# A minibinder for Campylobacter phosphoribosylglycinamide formyltransferase 1

A leucine near the start of a helix marked the middle of this site on Campylobacter phosphoribosylglycinamide formyltransferase 1, an enzyme of purine synthesis. The starting design, a 75-residue minibinder, met it with helices 1 and 3, while a loop reached toward two nearby target tryptophans. All structures and outcomes here were computed from models of the interface, with nothing measured.

Target sequence: MTYSHIYIIGTGKVTKECQKIASDFFKQEVIFAKNIENLDDFCKNLKNCLIISANNSYIFKKECVQNNTIINYHNALLPFHKGCNARIWSIWENDKKTGITWHMVEESIDTGAILTQKEIKLDDNFTALSLLDTQHKLAIASFKEALKNLENKIFKIQTFGGGVSQKIGFAK

Starting design: DKILAEAVAWERRAIAKLKAYARANGLPDEDARPPDGPKSGLEKYLERNPGDKELKQLLDETATRFKRKVEELER

Computed backbone of the complex, before any changes:
Amino acid sequence: MTYSHIYIIGTGKVTKECQKIASDFFKQEVIFAKNIENLDDFCKNLKNCLIISANNSYIFKKECVQNNTIINYHNALLPFHKGCNARIWSIWENDKKTGITWHMVEESIDTGAILTQKEIKLDDNFTALSLLDTQHKLAIASFKEALKNLENKIFKIQTFGGGVSQKIGFAK
Amino acid sequence: DKILAEAVAWERRAIAKLKAYARANGLPDEDARPPDGPKSGLEKYLERNPGDKELKQLLDETATRFKRKVEELER
Repeated sequence: MTYSHIYIIGTGKVTKECQKIASDFFKQEVIFAKNIENLDDFCKNLKNCLIISANNSYIFKKECVQNNTIINYHNALLPFHKGCNARIWSIWENDKKTGITWHMVEESIDTGAILTQKEIKLDDNFTALSLLDTQHKLAIASFKEALKNLENKIFKIQTFGGGVSQKIGFAK
Repeated sequence: DKILAEAVAWERRAIAKLKAYARANGLPDEDARPPDGPKSGLEKYLERNPGDKELKQLLDETATRFKRKVEELER
């Protein structure tokens, strides 16, 4: 699989570590994208790129999604808790578990095929900040698996009503 | 690890302050939440009571410190 360029967008340790992991995985430079205020202009003409969205809130436009491969980290077990604030929703809804998801980006937010997921069993010792720390560590630890699944086209398709089904992609 | 422990301790104290405010104003204390999530009962209350400067200051200070704790954990 050959991309014209590989970009990463985000902040913090998750983004820095995922940049390193992706650079080693693809044996290709992973370029940190420009600041958030200019992302619309930056993204509008990209084609045949891989874009890694880690720890960021930017919403990609239709043209960018249609012309590129975009993957995203989400701090919940999709298809549950789509959208923003998913980490806090898990705690405030008294869920027994939560997790992280690496997924393909589609035009609708958090609806794309799932590359990998990791569960976290919630207990009374979690706070919002300790859950964040755990989720970020899992995002980093699972990112190489997500990249392997992207390369091998192994996806879990999100279904209506919150279910998923595994769809085997084409092996390379 | 010391940074995470300090962040958790601060968060628990911040939640306790929000719960105390909720009780003083007749709000259920389960609606006291950290900032940066779905609007809490206190945030909704502030929207209905925009002149409550004390609540606004408490929520703003909590949100600011929460953001700093997130940044510290992400380093």

Each round made its edits to the best design so far and was compared with it.

## Helix 1 and the end of helix 3

Round 1 combined W10L, E11V and D36W, and predicted binding was far weaker. The variant could not be placed reliably on the target. Binder W10 had rested against target L129, and D36 had only grazed target N85 and I88. Binder E11 had hydrogen-bonded to target T127 and the backbone of A128 and L129, where a helix begins. Exposed backbone NH groups at a helix start suit a carboxylate, which valine cannot replace, although any of the edits could have contributed.

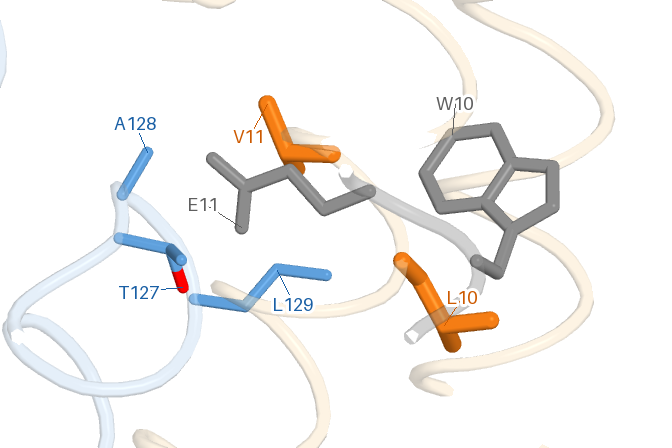
Binder E11V and W10L overlaid on the earlier pose near target T127, A128 and L129, with old side chains gray, new ones orange and target residues blue. These views use one predicted model apiece and draw its polar contacts as dashes; the discussion ignores those that don't recur across predictions.

With R12V, K69Y and E74T, round 2 scored far below the starting design and yielded no dependable pose. Binder R12 had hydrogen-bonded to the backbone of target N125, which a valine side chain cannot do, and K69 had lain against target L129. Binder E74 had bonded to target N55, touched H136 and made a backbone-to-backbone bond with K13. Their separate effects could not be told apart.

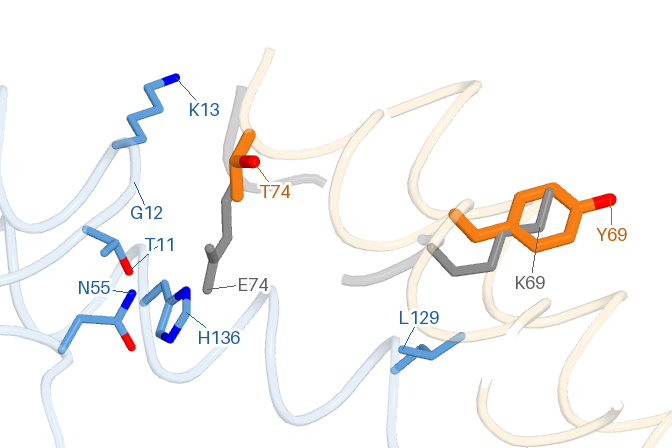
Binder E74T and K69Y overlaid on the earlier pose, with target K13, N55, L129 and H136.

Round 3 made E74Q alone, and the modelled interaction got much weaker, with no settled position for the binder. Glutamine keeps the shape of glutamate but drops its charge. That charge may have helped near target K13 and N55 in the starting design, but there were no new contacts to check this against.

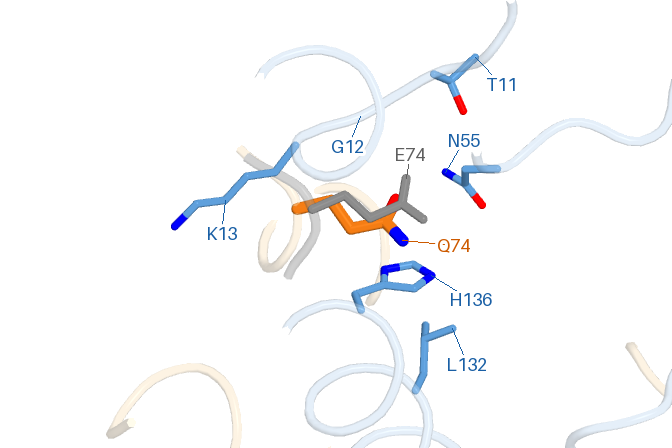
Binder E74Q overlaid on the earlier pose among target K13, N55 and H136.

The round 4 pair, A7E and V8R, was far inferior by the score and left the binding mode uncertain. Binder A7 had brushed target L129, and V8 had sat against target S130. Long, charged side chains may have been hard to accommodate on this close-fitting face of helix 1.

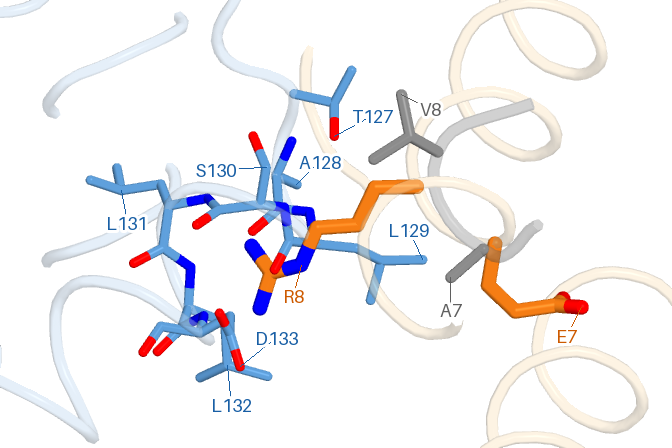
Binder V8R and A7E overlaid on the earlier pose beside target residues T127 to D133.

## The loop and helix 3

Round 5 brought A32L, D36Q and F66L, and scored far below the starting design. No trustworthy complex emerged. Binder A32 had made no lasting target contact and D36 only a faint one, whereas F66 had covered target A128 and L129. Losing that aromatic ring was a plausible cause, though it was not tested separately.

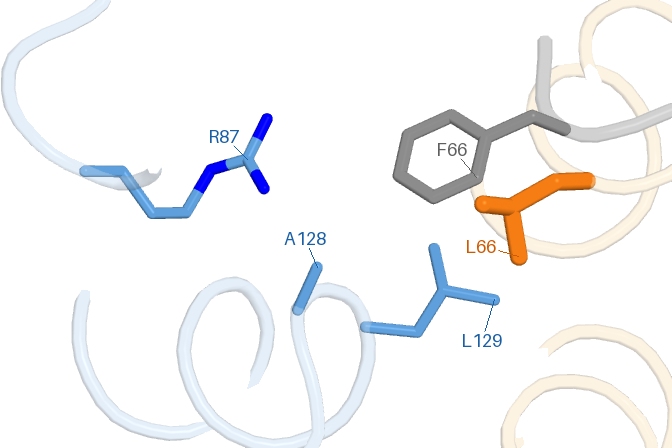
Binder F66L overlaid on the earlier pose near target R87, A128 and L129.

In round 6, P34L, Q57R and E74Q together made predicted binding stronger, and all three were carried forward. Binder L34 gave up the proline's steady contact with target A128, and position 57 stayed clear of the target. Binder Q74 kept the contacts with target K13 and H136 but lost the bond to N55. Elsewhere, binder D36 settled against target I88.

These contacts did little to explain the gain. Since E74Q alone had fared badly, its effect apparently depended on the accompanying edits, perhaps through a change in the loop's shape.

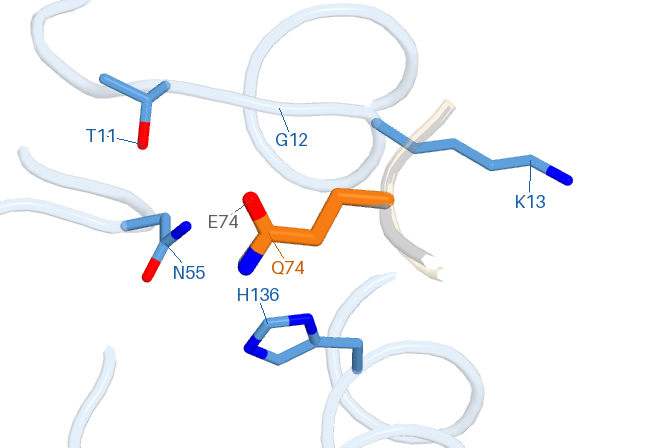
Binder E74Q with target T11, G12, K13, N55 and H136.

Round 7 introduced D36P, L73G and R75M, and the modelled interaction became far weaker, without a reliable pose. Binder D36 had leaned on target I88, L73 had touched target L129, and R75 had skimmed target K13. Glycine removes a hydrophobic side chain and loosens a helix, while proline restricts a loop, so either could have unsettled the fit.

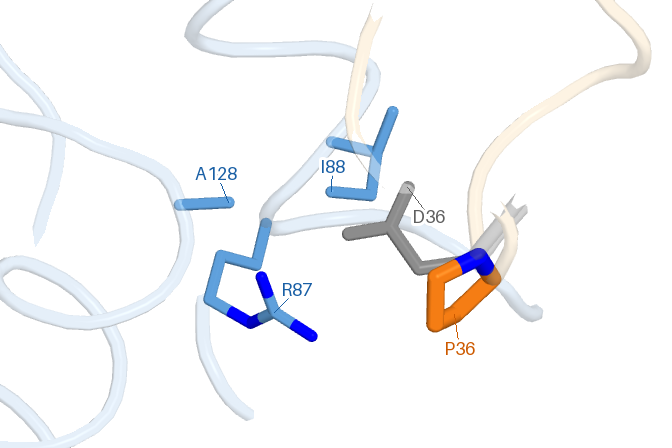
Binder D36P overlaid on the earlier pose near target R87, I88 and A128.

## Around the target's L129 helix

E11P, the sole edit of round 8, scored far below the best design so far, and the binder's placement became unclear. Proline cannot reproduce the glutamate's hydrogen bonds to target T127, A128 and L129. It also tends to break a helix, so the result could reflect lost bonds, a distorted helix 1 or both.

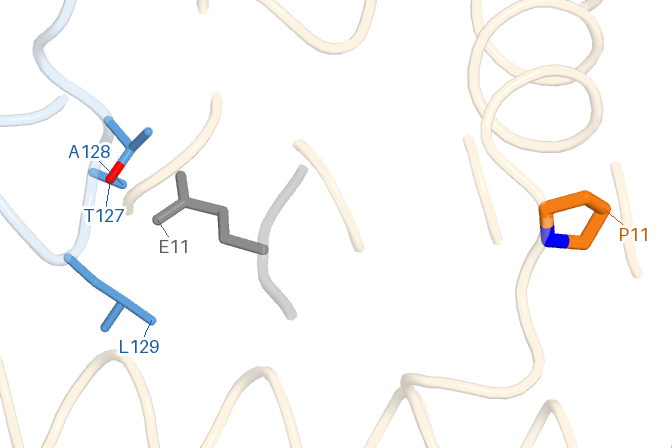
Binder E11P overlaid on the earlier pose beside target T127, A128 and L129.

Round 9 made L4I, and predicted binding was weaker. Binder L4 had touched target S130 and D133, but isoleucine reached only D133. The two side chains are equally large, so the likely difference was shape, with isoleucine branching closer to the backbone.

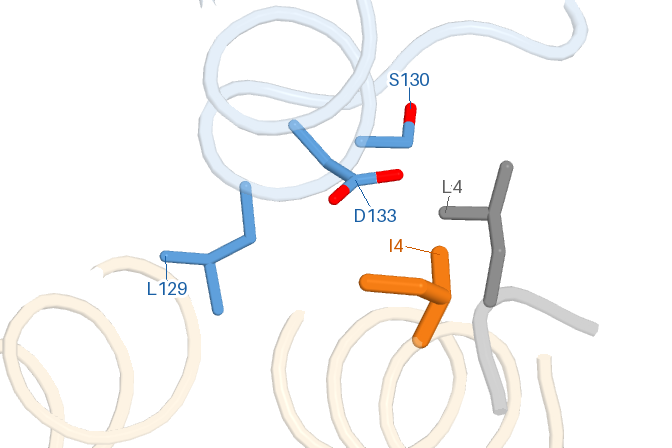
Binder L4I with target L129, S130 and D133.

F66Y and R75D, in round 10, were together superior by the score, and both were kept. Binder Y66 retained the ring's contact with target L129 and added a hydrogen bond to target R87. Tyrosine suits a spot where a nonpolar surface borders a polar group, because its hydroxyl extends from an otherwise similar ring.

Binder D75 made no steady contact, where arginine had grazed target K13. In the loop, binder P38 gained contact with target I88, and S40 with target W92. The new hydrogen bond was an attractive explanation, but removing a positive charge near K13 might also have helped.

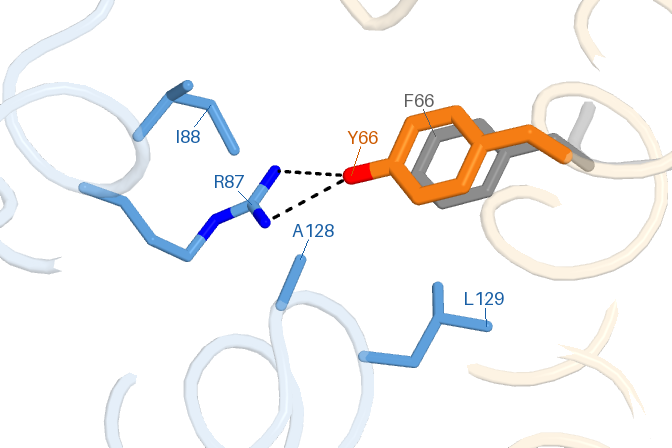
Binder F66Y with target R87, I88, A128 and L129.

After L73V in round 11, the modelled interaction got stronger, and the edit was carried forward. Leucine had touched target L129, whereas valine lay against target L132 and D133, one turn farther along that helix. The shorter side chain may have let helix 3 sit more comfortably. The gain came even though binder L4 lost its contact with target S130, so that contact alone may not have explained the L4I result.

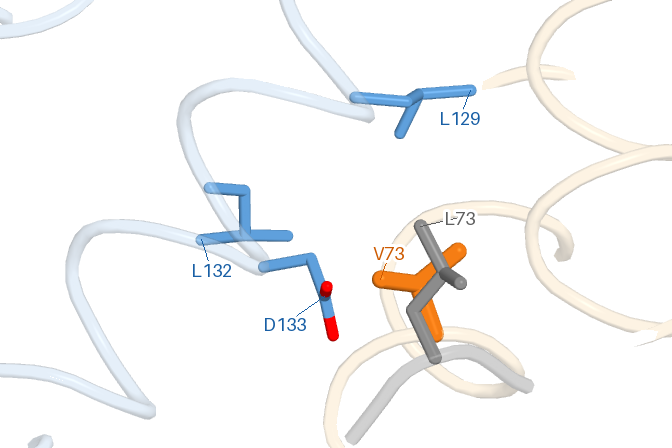
Binder L73V with target L129, L132 and D133.

Round 12 combined A7Y, E11Q and G37H, and was far inferior by the score, with no credible pose. Binder A7 and G37 had been small residues just within reach of target L129 and N85, respectively, so rings there may have crowded the interface. Glutamine at binder position 11 could still form hydrogen bonds, but lacked the charge that suits a helix start. The round could not distinguish these explanations.

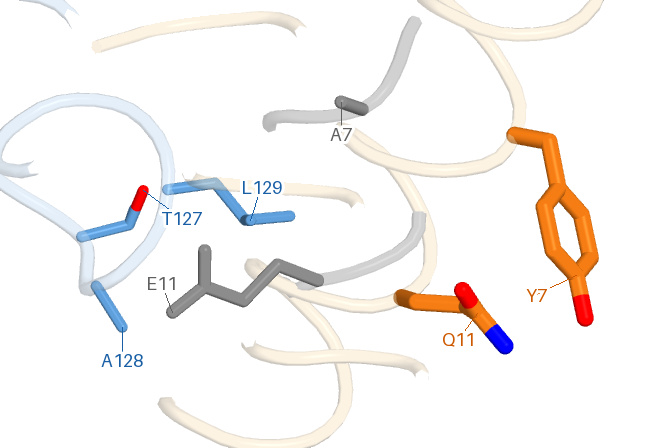
Binder E11Q and A7Y overlaid on the earlier pose near target T127, A128 and L129.

With E11L and D36L in round 13, predicted binding was much weaker and the complex was poorly defined. Leucine might have replaced the contact between binder D36 and target I88. At binder position 11, however, it offered no hydrogen-bonding group to target T127 or the adjoining backbone, which was the likelier problem.

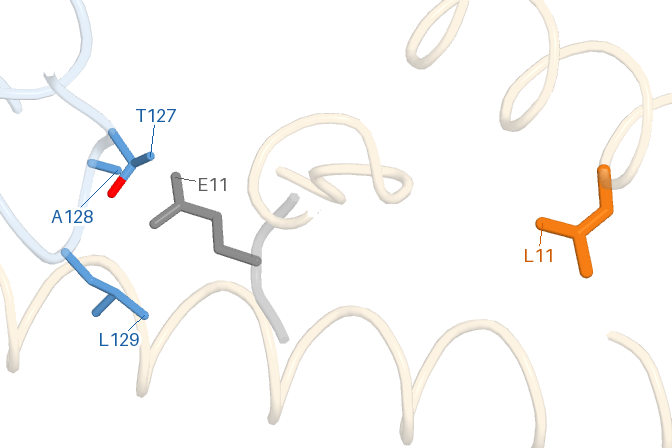
Binder E11L overlaid on the earlier pose beside target T127, A128 and L129.

## The loop near target W92, and the flanking helices

Round 14 made L34P, restoring the starting residue, and scored far below the best design so far. Binder L34 had only brushed target W92 and A128, and proline still brushed A128. The larger changes lay elsewhere: binder R33 lost a hydrogen bond to the backbone of target W92, and binder W10 lost contact with target L129. Position 34 therefore seemed to act through the placement of other residues, which also suggested that P34L had contributed in round 6.

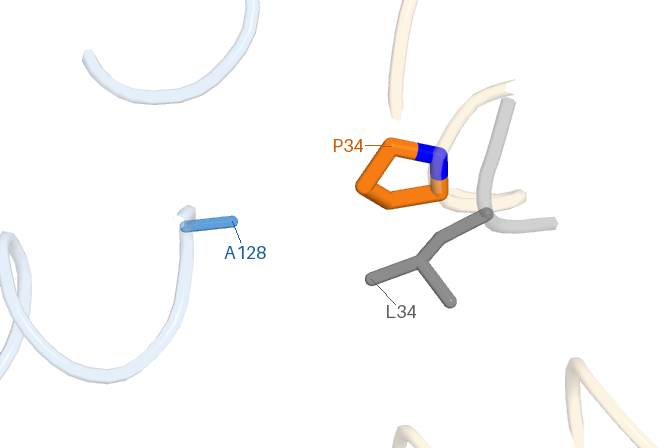
Binder L34P beside target A128.

P38G followed in round 15, and the modelled interaction got far weaker. Binder P38 had nestled among target N85, I88, W89 and W92, while glycine held no lasting contact. Binder D36 shifted from target I88 to W92, K39 reached target W89, and Q74 bonded to target T11, but these did not compensate. Proline's rigid, nonpolar ring probably both fitted the tryptophan patch and steadied the loop.

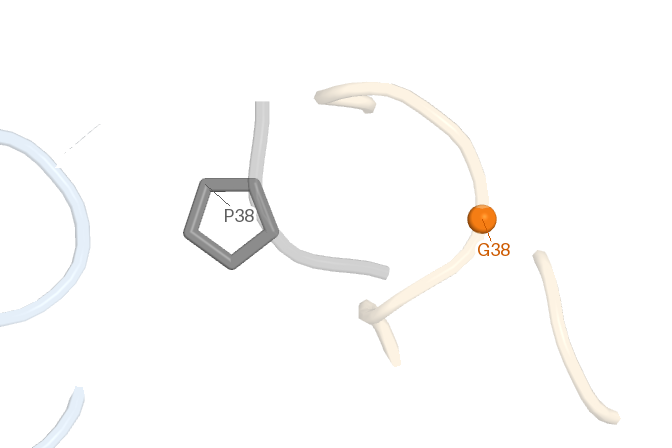
Binder P38G, with the old binder overlaid on the new pose and no target residue close enough to draw.

Round 16 made L4K, E11G and D75L, and predicted binding was far weaker, with no dependable placement. Binder L4 had touched target D133, and D75 had lightly met target G12 and K13. Glycine removed the E11 side chain that bonded around target T127. Any attraction between the new lysine and target D133 was evidently insufficient, though the edits' separate effects remained unknown.

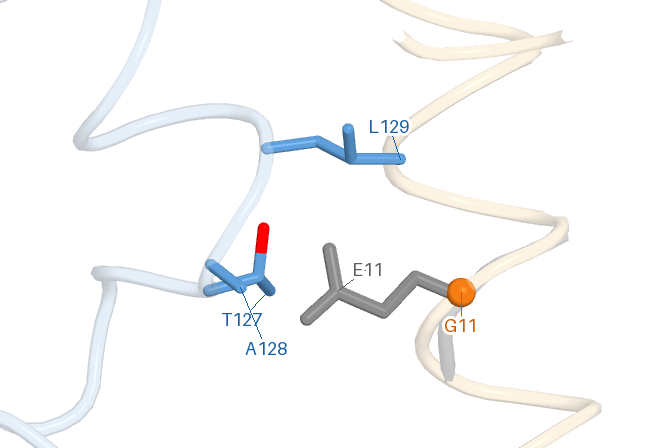
Binder E11G overlaid on the earlier pose near target T127, A128 and L129.

## The resulting interface

The best design overall came from round 11 and carried P34L, Q57R, F66Y, L73V, E74Q and R75D. It scored far above the start, with a confidently predicted interface in which binder Q74 did hydrogen-bond to target N55.

Final design: DKILAEAVAWERRAIAKLKAYARANGLPDEDARLPDGPKSGLEKYLERNPGDKELKRLLDETATRYKRKVEEVQD

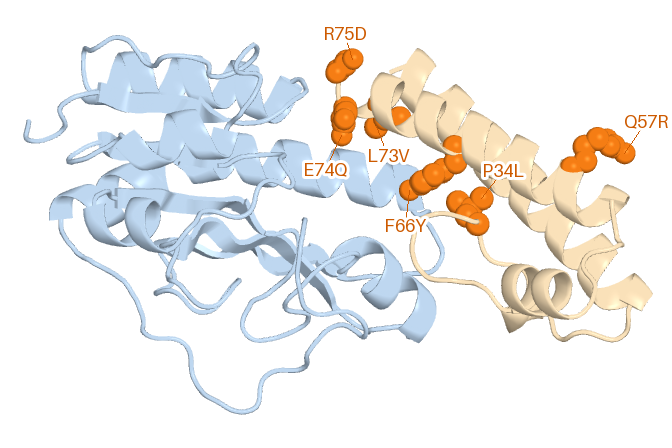
The whole final complex, with the target pale blue, the binder pale orange and side chains that differ from the start as orange spheres.

## What this target wants

The predictions favored glutamate at binder position 11, bonding to target T127 and the backbone of A128 and L129. Every variant that replaced it fared far worse, although only proline was tried alone. Beside it, binder R12 bonded to the backbone of target N125.

Along the target's L129 helix, they favored close nonpolar contact from binder L4, V8, W10, V70 and the chain of K69, with leucine preferred to isoleucine at 4 and valine to leucine at 73. Tyrosine at 66 covered target L129 while bonding to R87. Glutamine at 74 met target K13, N55 and H136, but was tolerated only alongside other edits.

At the tryptophan patch, the models favored proline at binder position 38 and leucine at 34, with R33 bonding to the backbone of target W92. They argued against glycine at 38, proline at 11 or 34 and, less certainly, large or charged replacements at 7 and 8.